The target is an excisionase family DNA binding protein from Micrococcaceae: MRFMRLDDVAEELGVTVSLVRNLVKTGELPAIQVGGRGMWRVEREDFEQYIQRQREAAQAAAAKYREENDVELDA

The starting binder is a nanobody, numbered sequentially rather than by an antibody scheme: EVQLVESGGGLVQPGGSLTLSCAASGFDSEDFDMAWYRQAPGKKRELVAFINVVNFTDYMDSVKGRFTISRDNAKNSVYLQMNSLRAEDTAVYYCAAGNDDIGFRSWGQGTLVTVSS

In silico complex, binder last:
């Protein structure tokens, strides 16, 4: 089982470490604290599950946005 | 002031390629869902491509495999690579920013793509 640092997660997602830290803080990305110095680690399996949830969430958001296009949005 | 400015449209033959660009100003586009919409005369505006804040994407079925949305947060810009263009892709293309709470609230003026033999 492989653990990732938050900067590894940020690199794979193409986002900032600050955003990843927020995902951990909110519980969207499960993480464990190692040692007493606030070092966070993410299990590879938990990261892969997060990726799958985000793929599904992106598809759901796009479907919602397409529904809104069926409603007149022009001012 | 929040602005989105599209560019890169033009006339292209079927099978050709174009890259559309969307420059954002007045806000950090990395904090928002970004999308490309298009509207052809007499038709409803349709969501072509979507990218969320963690860089996951979605495409309308007819453009999958031909179009790619991407963002470059250092340039505060979003792109649409369009390959294998068809006559039905002819439309004005609009860049949009928003989130799933409020929908897309910021829009550009659009850039015209014409695919003609």
């Amino acid at each position: 089982m492989r653990f990732m640092r938050l900067d590894d997660v940020a690199e794979e997602l193409g986002v900032t470490v600050s955003l990843v830290r927020n995902l951990v803080k909110t519980g969207e990305l499960p993480a464990i604290q190692v040692g007493g110095r606030g070092m966070w680690r993410v299990e590879r399996e938990d990261f892969e599950q997060y990726i799958q949830r985000q793929r599904e969430a992106a598809q759901a958001a796009a479907a919602k946005y397409r529904e809104e296009n069926d409603v007149e949005l022009d001012a | 002031e929040v602005q989105l400015v599209e560019s890169g449209g033009g006339l292209v033959q079927p099978g050709g390629s174009l890259t559309l660009s969307c420059a954002a100003s007045g806000f950090d586009s990395e904090d928002f869902d970004m999308a490309w919409y298009r509207q052809a005369p007499g038709k409803k505006r349709e969501l072509v491509a979507f990218i969320n804040v963690v860089n996951f994407t979605d495409y309308m079925d007819s453009v999958k495999g031909r179009f790619t949305i991407s963002r470059d947060n250092a340039k505060n810009s979003v792109y649409l690579q369009m390959n294998s263009l068809r006559a039905e892709d002819t439309a004005v293309y609009y860049c949009a920013a928003g989130n799933d709470d409020i929908g897309f609230r910021s829009w550009g003026q659009g850039t015209l793509v014409t695919v003609s033999s």

The site lies mostly along a helical stretch of the target. The binder's CDR2 loop covers target Ile51, Gln54, Arg55 and a patch of alanines (Ala58, Ala61, Ala62). CDR1 and CDR3 meet target Tyr65, while the framework touches target Arg66 and Asn69. All structures and binding effects here are inferred by computation, not measured.

## Variant 1: Asn52Ser and Val54His

Both mutations fall in CDR2, where Asn52 grazes target Gln54 and Ala58, and Val54 rests against that same glutamine. The pair ranks lower than the start, which remains the running best. The model cannot place this variant reliably, so no contacts explain the loss.

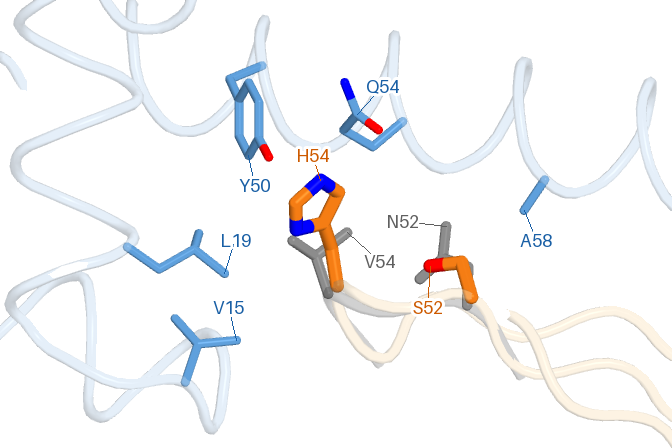
Val54His and Asn52Ser near target Tyr50, Gln54 and Ala58, with old side chains gray, new ones orange and target residues blue. The close-ups each come from a single predicted structure, whose polar contacts are dashed; the text goes by what most predictions agree on, which may be fewer bonds.

## Variant 2: Gly98Leu

Gly98, in CDR3, has no side chain and no consistent contact with the target. Leucine here is predicted to be beneficial, and this variant becomes the running best.

Leu98 lies against target Tyr65, probably giving the ring a hydrophobic partner that glycine cannot supply. Binder Asn99 and Phe104 let go of that tyrosine, while binder Asp100 and Arg105 gain salt bridges to target Lys64 and Glu68, respectively.

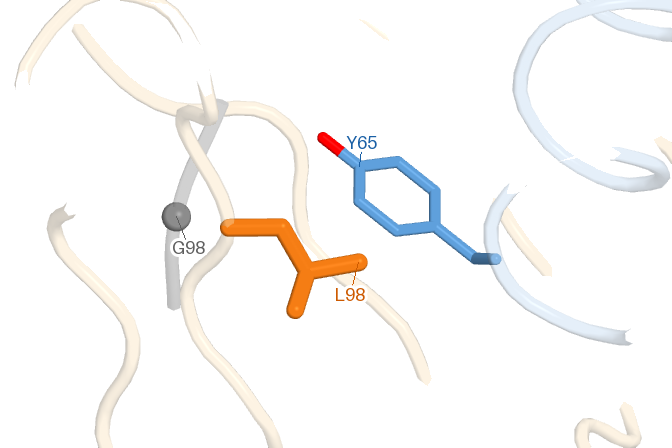
Gly98Leu beside target Tyr65.

## Variant 3: Phe50Pro and Asp100Glu

In CDR2, Phe50 covers the target's alanine patch and Tyr65. In CDR3, Asp100 pairs with target Lys64 but sits near the like charge of target Glu68. Together the mutations are predicted to be damaging, and neither is kept.

Pro50 reaches only target Ala62 and Tyr65, and Glu100 trades the salt bridge for contact with that tyrosine. Either loss could outweigh a hydrogen bond gained between binder Asp33 and target Tyr65.

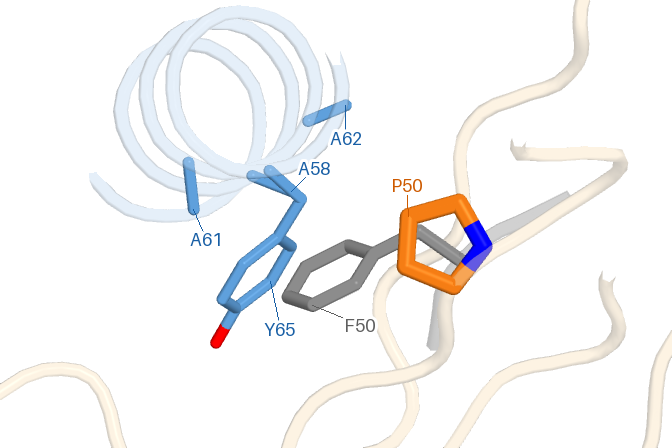
Phe50Pro with target Ala58, Ala61, Ala62 and Tyr65.

## Variant 4: Asp33Asn, Phe50Leu and Phe56Ile

Asp33 in CDR1 only brushes target Tyr65. In CDR2, Phe50 covers that tyrosine and the alanines, while Phe56 meets target Leu13, Ile51, Gln54 and Arg55. This variant ranks higher, and all three mutations carry forward.

Asn33 and binder Asp100 now hydrogen-bond to target Tyr65. Leu50 and Ile56 preserve most of the earlier packing, suggesting that aliphatic side chains are enough for this surface. The gain cannot be assigned to any one mutation.

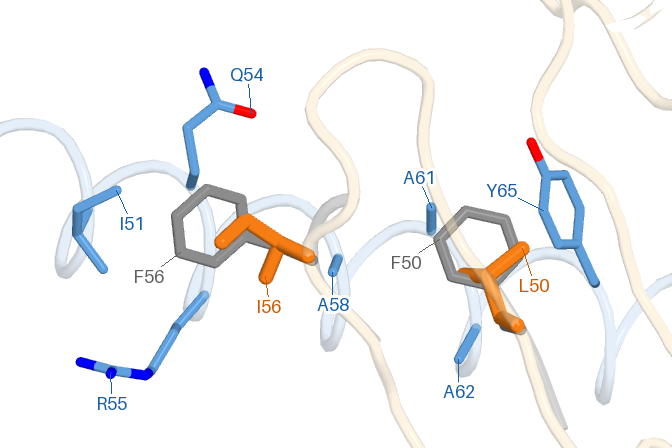
Phe56Ile and Phe50Leu along target Ile51, Gln54, Arg55, Ala58, Ala62 and Tyr65.

## Variant 5: Ile56Thr and Asp58Leu

Ile56 sits against target Ile51, Gln54 and Arg55. Its CDR2 neighbor Asp58 touches target Gln59 and Ala62 and forms a salt bridge with target Arg66. Changing both is predicted to be strongly deleterious, so the running best stands.

No dependable binding geometry emerges. Threonine offers less hydrophobic surface and leucine cannot form a salt bridge, but either explanation is conjecture.

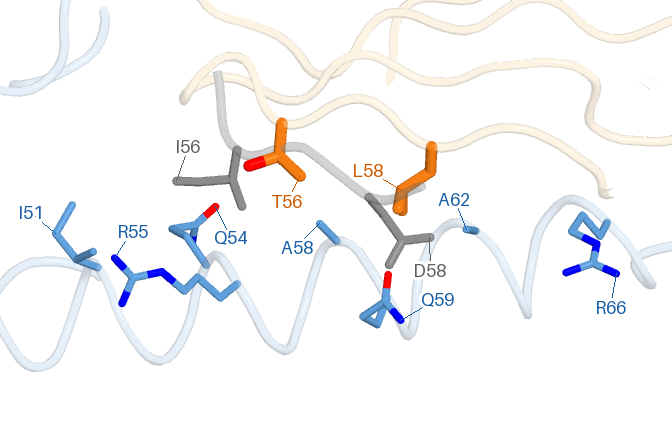
Asp58Leu and Ile56Thr near target Ile51, Gln54, Arg55, Gln59, Ala62 and Arg66.

## Variant 6: Asp58Tyr

Binder Asp58 now changes alone, putting an aromatic ring where the acid meets target Gln59, Ala62 and Arg66. The variant ranks far lower than the running best.

Tyr58 contacts target Ala58, Gln59 and Ala62 and hydrogen-bonds to target Arg66. However, binder Asn33 loses its bond to target Tyr65, and binder Leu50 leaves target Ala62. The bulky ring may fit locally at the expense of the surrounding interface.

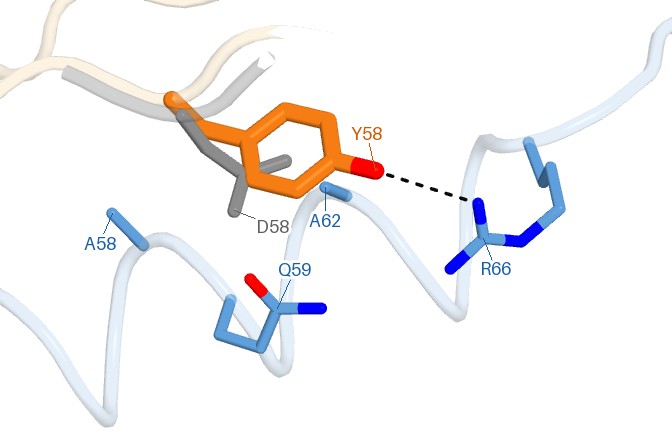
Asp58Tyr facing target Ala58, Gln59, Ala62 and Arg66.

## Variant 7: Asp58Tyr, Leu98Phe and Arg105Thr

The same replacement of Asp58, partner to target Arg66, comes with two CDR3 mutations. Leu98 rests on target Tyr65, and Arg105 pairs with target Glu68. The combination is predicted to bind much more weakly and is dropped.

Phe98 reaches target Ala61 and Tyr65, but Tyr58 touches only target Gln59, and Thr105 has no lasting partner. Binder Asn33 and Leu50 also lose target Tyr65. Lost salt bridges and added bulk could both contribute.

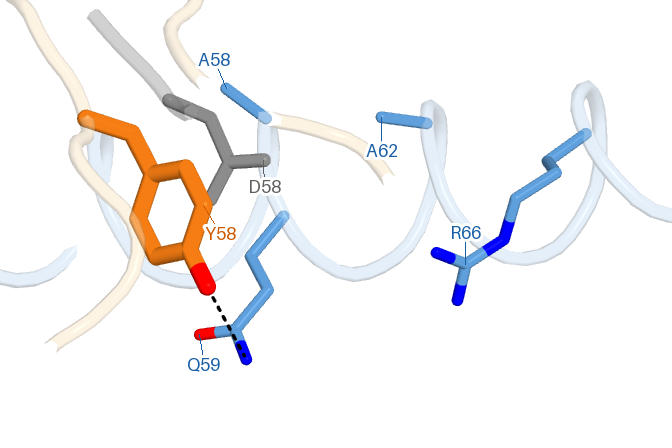
Asp58Tyr among target Ala58, Gln59, Ala62 and Arg66.

## Variant 8: Leu98Trp

Binder Leu98, lying against target Tyr65, becomes the largest aromatic residue. This is predicted to be severely damaging, and leucine stays.

Trp98 spreads over target Ala61, Ala62 and Tyr65, and the binder shifts. Its Val54 picks up target Tyr50, but its Asn33, Leu47 and Leu50 lose their contacts with target Tyr65, Arg66 and Ala62, respectively. The space that accepts leucine appears too small for tryptophan.

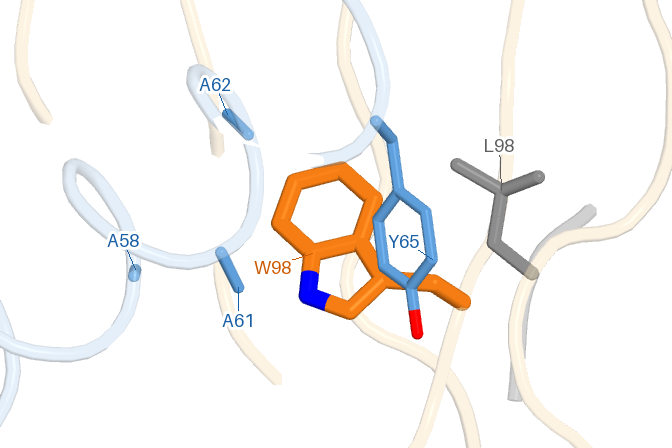
Leu98Trp with target Ala58, Ala61, Ala62 and Tyr65.

## Variant 9: Ser29Ile and Asp58Val

Ser29 in CDR1 makes no regular target contact, while Asp58 still holds its salt bridge to target Arg66. The variant is predicted to bind more tightly and becomes the running best.

Ile29 stays off the interface, and Val58 nestles against target Ala58, Gln59 and Ala62. In the framework, Lys44 now touches target Leu73, and Arg45 gains a hydrogen bond to target Asn69 and a salt bridge to target Glu72. Compact, nonpolar valine plausibly suits the alanine surface, although its effect is not separated from that of Ile29.

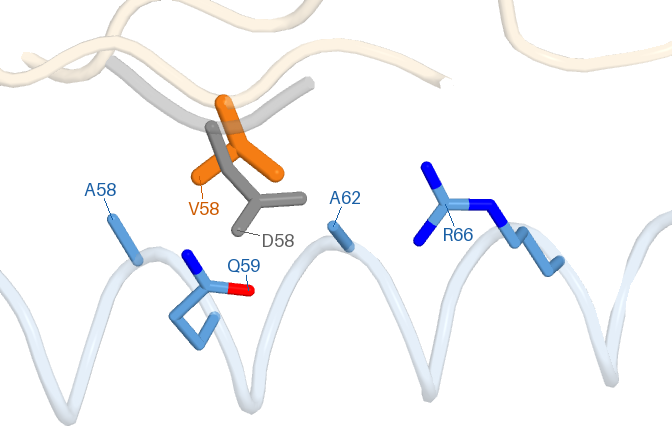
Asp58Val beside target Ala58, Gln59, Ala62 and Arg66.

## Variant 10: Val53Ile

Val53 in CDR2 makes only glancing contact with target Val15 and Leu19. Isoleucine is predicted to be neutral, leaving the running best unchanged. It skims the same residues, so the extra methyl group probably buries little surface.

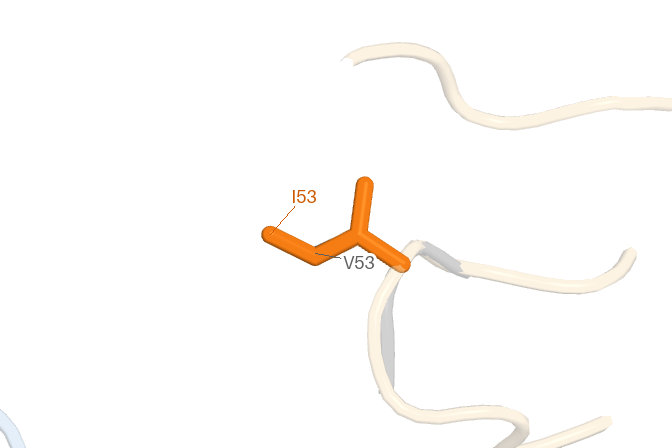
Val53Ile, with no target residue close enough to be drawn.

## Variant 11: Glu30Trp

Glu30 in CDR1 has no steady partner on the target. Tryptophan is predicted to be tolerated, ranking about level with the running best, and is not adopted. Its ring just brushes target Leu19, apparently too lightly to matter.

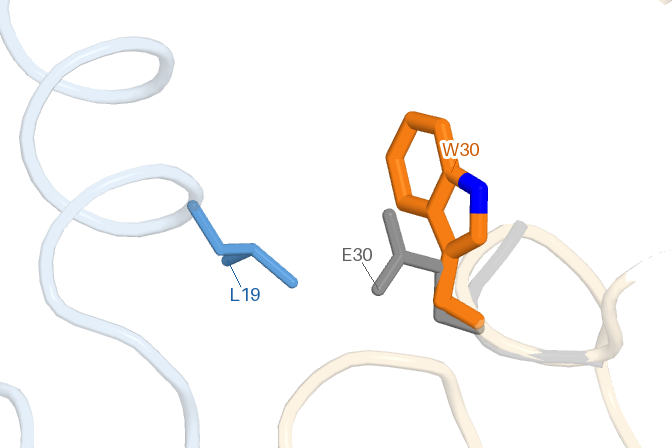
Glu30Trp near target Leu19.

## Variant 12: Asn33Asp and Arg105Thr

Binder Asn33 hydrogen-bonds to target Tyr65, while binder Arg105 leans on that ring and pairs with target Glu68. With both replaced, the design ranks far lower.

Asp33 keeps the hydrogen bond, but Thr105 disengages, and the framework loses links to target Asn69, Glu72 and Leu73. The missing arginine is the likelier cause, though this pair cannot establish that.

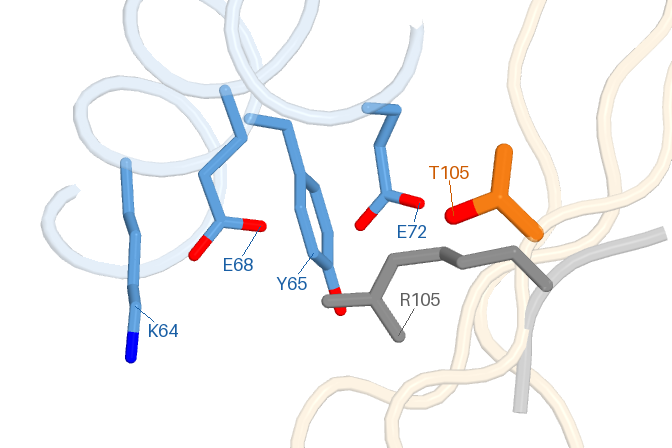
Arg105Thr with target Lys64, Tyr65, Glu68 and Glu72.

## Variant 13: Arg105Lys

This mutation keeps the positive charge of binder Arg105, which contacts target Tyr65 and Glu68. Predicted binding is much weaker, so arginine remains.

Lys105 retains the salt bridge and touches target Val71, but it leaves the tyrosine. Framework contacts with target Asn69, Asp70 and Leu73 are lost too. Charge alone seems insufficient: arginine's length and flat guanidinium group may let it engage ring and acid together.

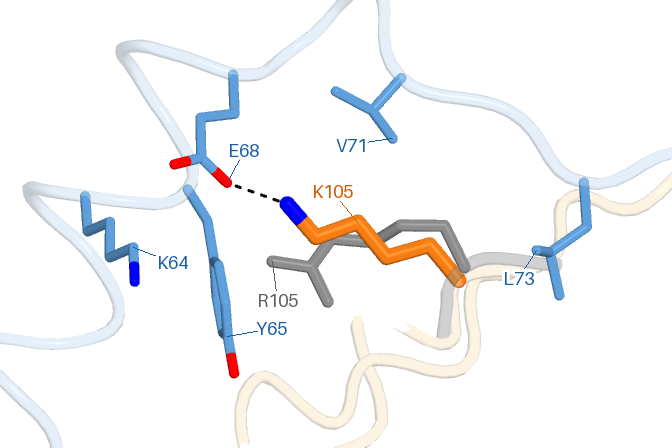
Arg105Lys among target Tyr65, Glu68, Val71 and Leu73.

## Variant 14: Tyr59Glu and Asp100Arg

Tyr59 in CDR2 grazes target Arg66. Binder Asp100 pairs with target Lys64 and both touches and hydrogen-bonds to target Tyr65, close to the target's acidic Glu68. The double mutation is predicted to be highly deleterious and is discarded.

Glu59 finds no stable contact, and Arg100 holds target Tyr65 only through its backbone. Binder Asn33, Tyr37 and Lys44 lose contacts, although binder Trp107 gains target Leu73. Reversing the charge beside target Lys64 is a plausible cause, but is not tested alone.

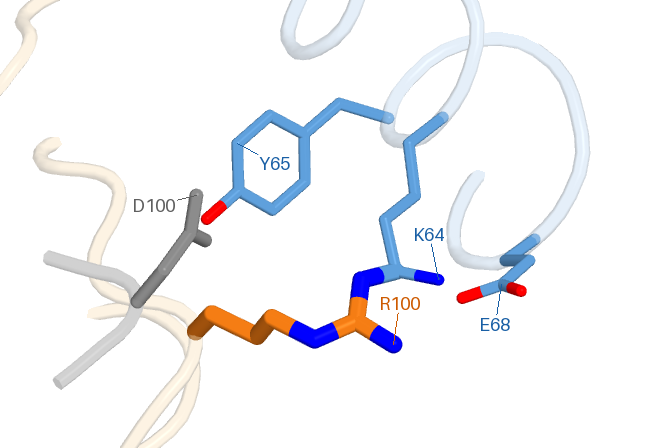
Asp100Arg near target Lys64, Tyr65 and Glu68.

## Variant 15: Asp100Tyr and Arg105Lys

In CDR3, Asp100 and Arg105 both touch target Tyr65 while pairing with target Lys64 and Glu68, respectively. This variant ranks far below the running best.

Tyr100 scarcely reaches target Lys64 and Tyr65, and Lys105 meets target Glu68 without a salt bridge. Binder Arg45 also releases target Asn69 and Glu72. The lost charge pairs probably matter, but Arg105Lys alone ranks far lower too, leaving the share of Tyr100 unclear.

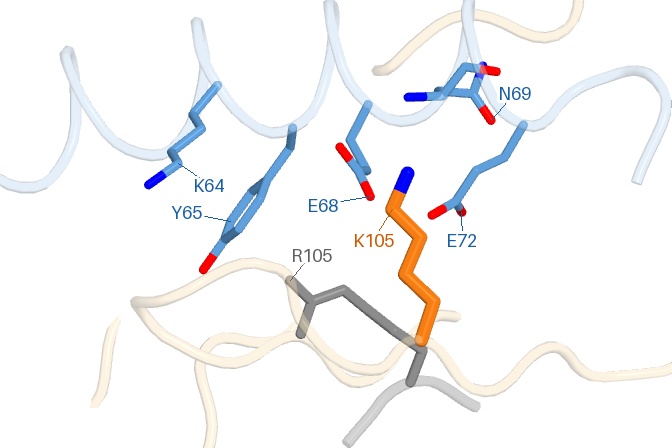
Arg105Lys with target Lys64, Tyr65, Glu68, Asn69 and Glu72.

## Variant 16: Arg105Tyr

An uncharged ring replaces binder Arg105 at its contact with target Tyr65 and Glu68. The mutation is predicted to be damaging and is not kept.

Tyr105 makes no persistent contact. Binder Phe104 moves onto target Tyr65, but binder Asn33 loses its bond there, and binder Lys44 leaves target Asp70 and Leu73. Arginine's combined packing and charge again seem important, though the contacts do not explain why tyrosine costs less than lysine.

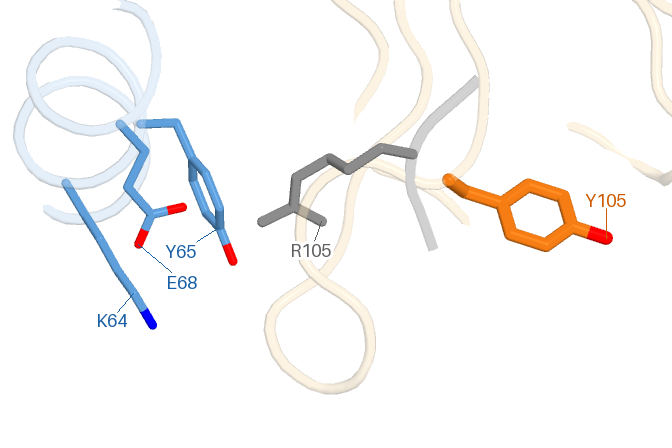
Arg105Tyr beside target Lys64, Tyr65 and Glu68.

## The best design and what this target wants

Variant 9 is the overall best, carrying Ser29Ile, Asp33Asn, Phe50Leu, Phe56Ile, Asp58Val and Gly98Leu. It ranks far higher than the start, and its interface is predicted with confidence.

Its sequence is: EVQLVESGGGLVQPGGSLTLSCAASGFDIEDFNMAWYRQAPGKKRELVALINVVNITVYMDSVKGRFTISRDNAKNSVYLQMNSLRAEDTAVYYCAALNDDIGFRSWGQGTLVTVSS

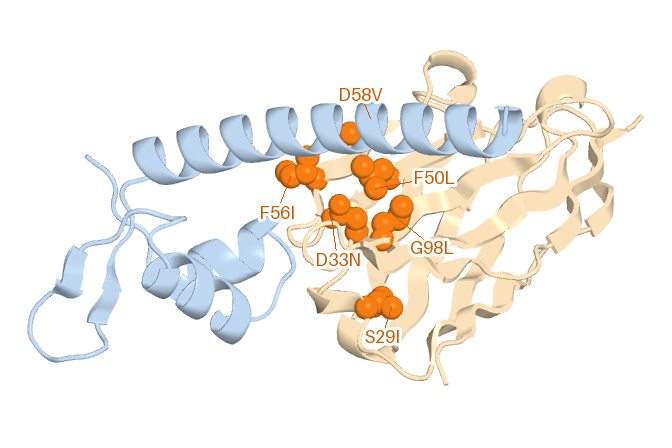
The whole final complex, with the target pale blue, the binder pale orange and side chains that differ from the start as orange spheres.

The predictions favor surrounding target Tyr65, with packing from binder Leu50 and Leu98 and hydrogen bonds from binder Asn33 and Asp100. Beside the ring, they favor Asp100 opposite target Lys64, and specifically arginine at binder position 105 opposite target Glu68.

Along the target helix from Ile51 through the alanines, the favored binder residues are modest aliphatic ones: Leu50, Ile56 and Val58. Polar contacts secure the ends of the modelled site, where binder Asn55 bonds to the backbone of target Leu13 and Gly14, and framework Lys44 and Arg45 pair with target Asp70 and Glu72.

The clearest things to avoid in the binder are tyrosine at 58, tryptophan at 98 and replacing Arg105, even with lysine. Proline at 50 and replacements of Asp100 also look unfavorable, though they appear only in combinations. Overall, the predictions favor side chains that fill the available space while leaving neighboring contacts intact.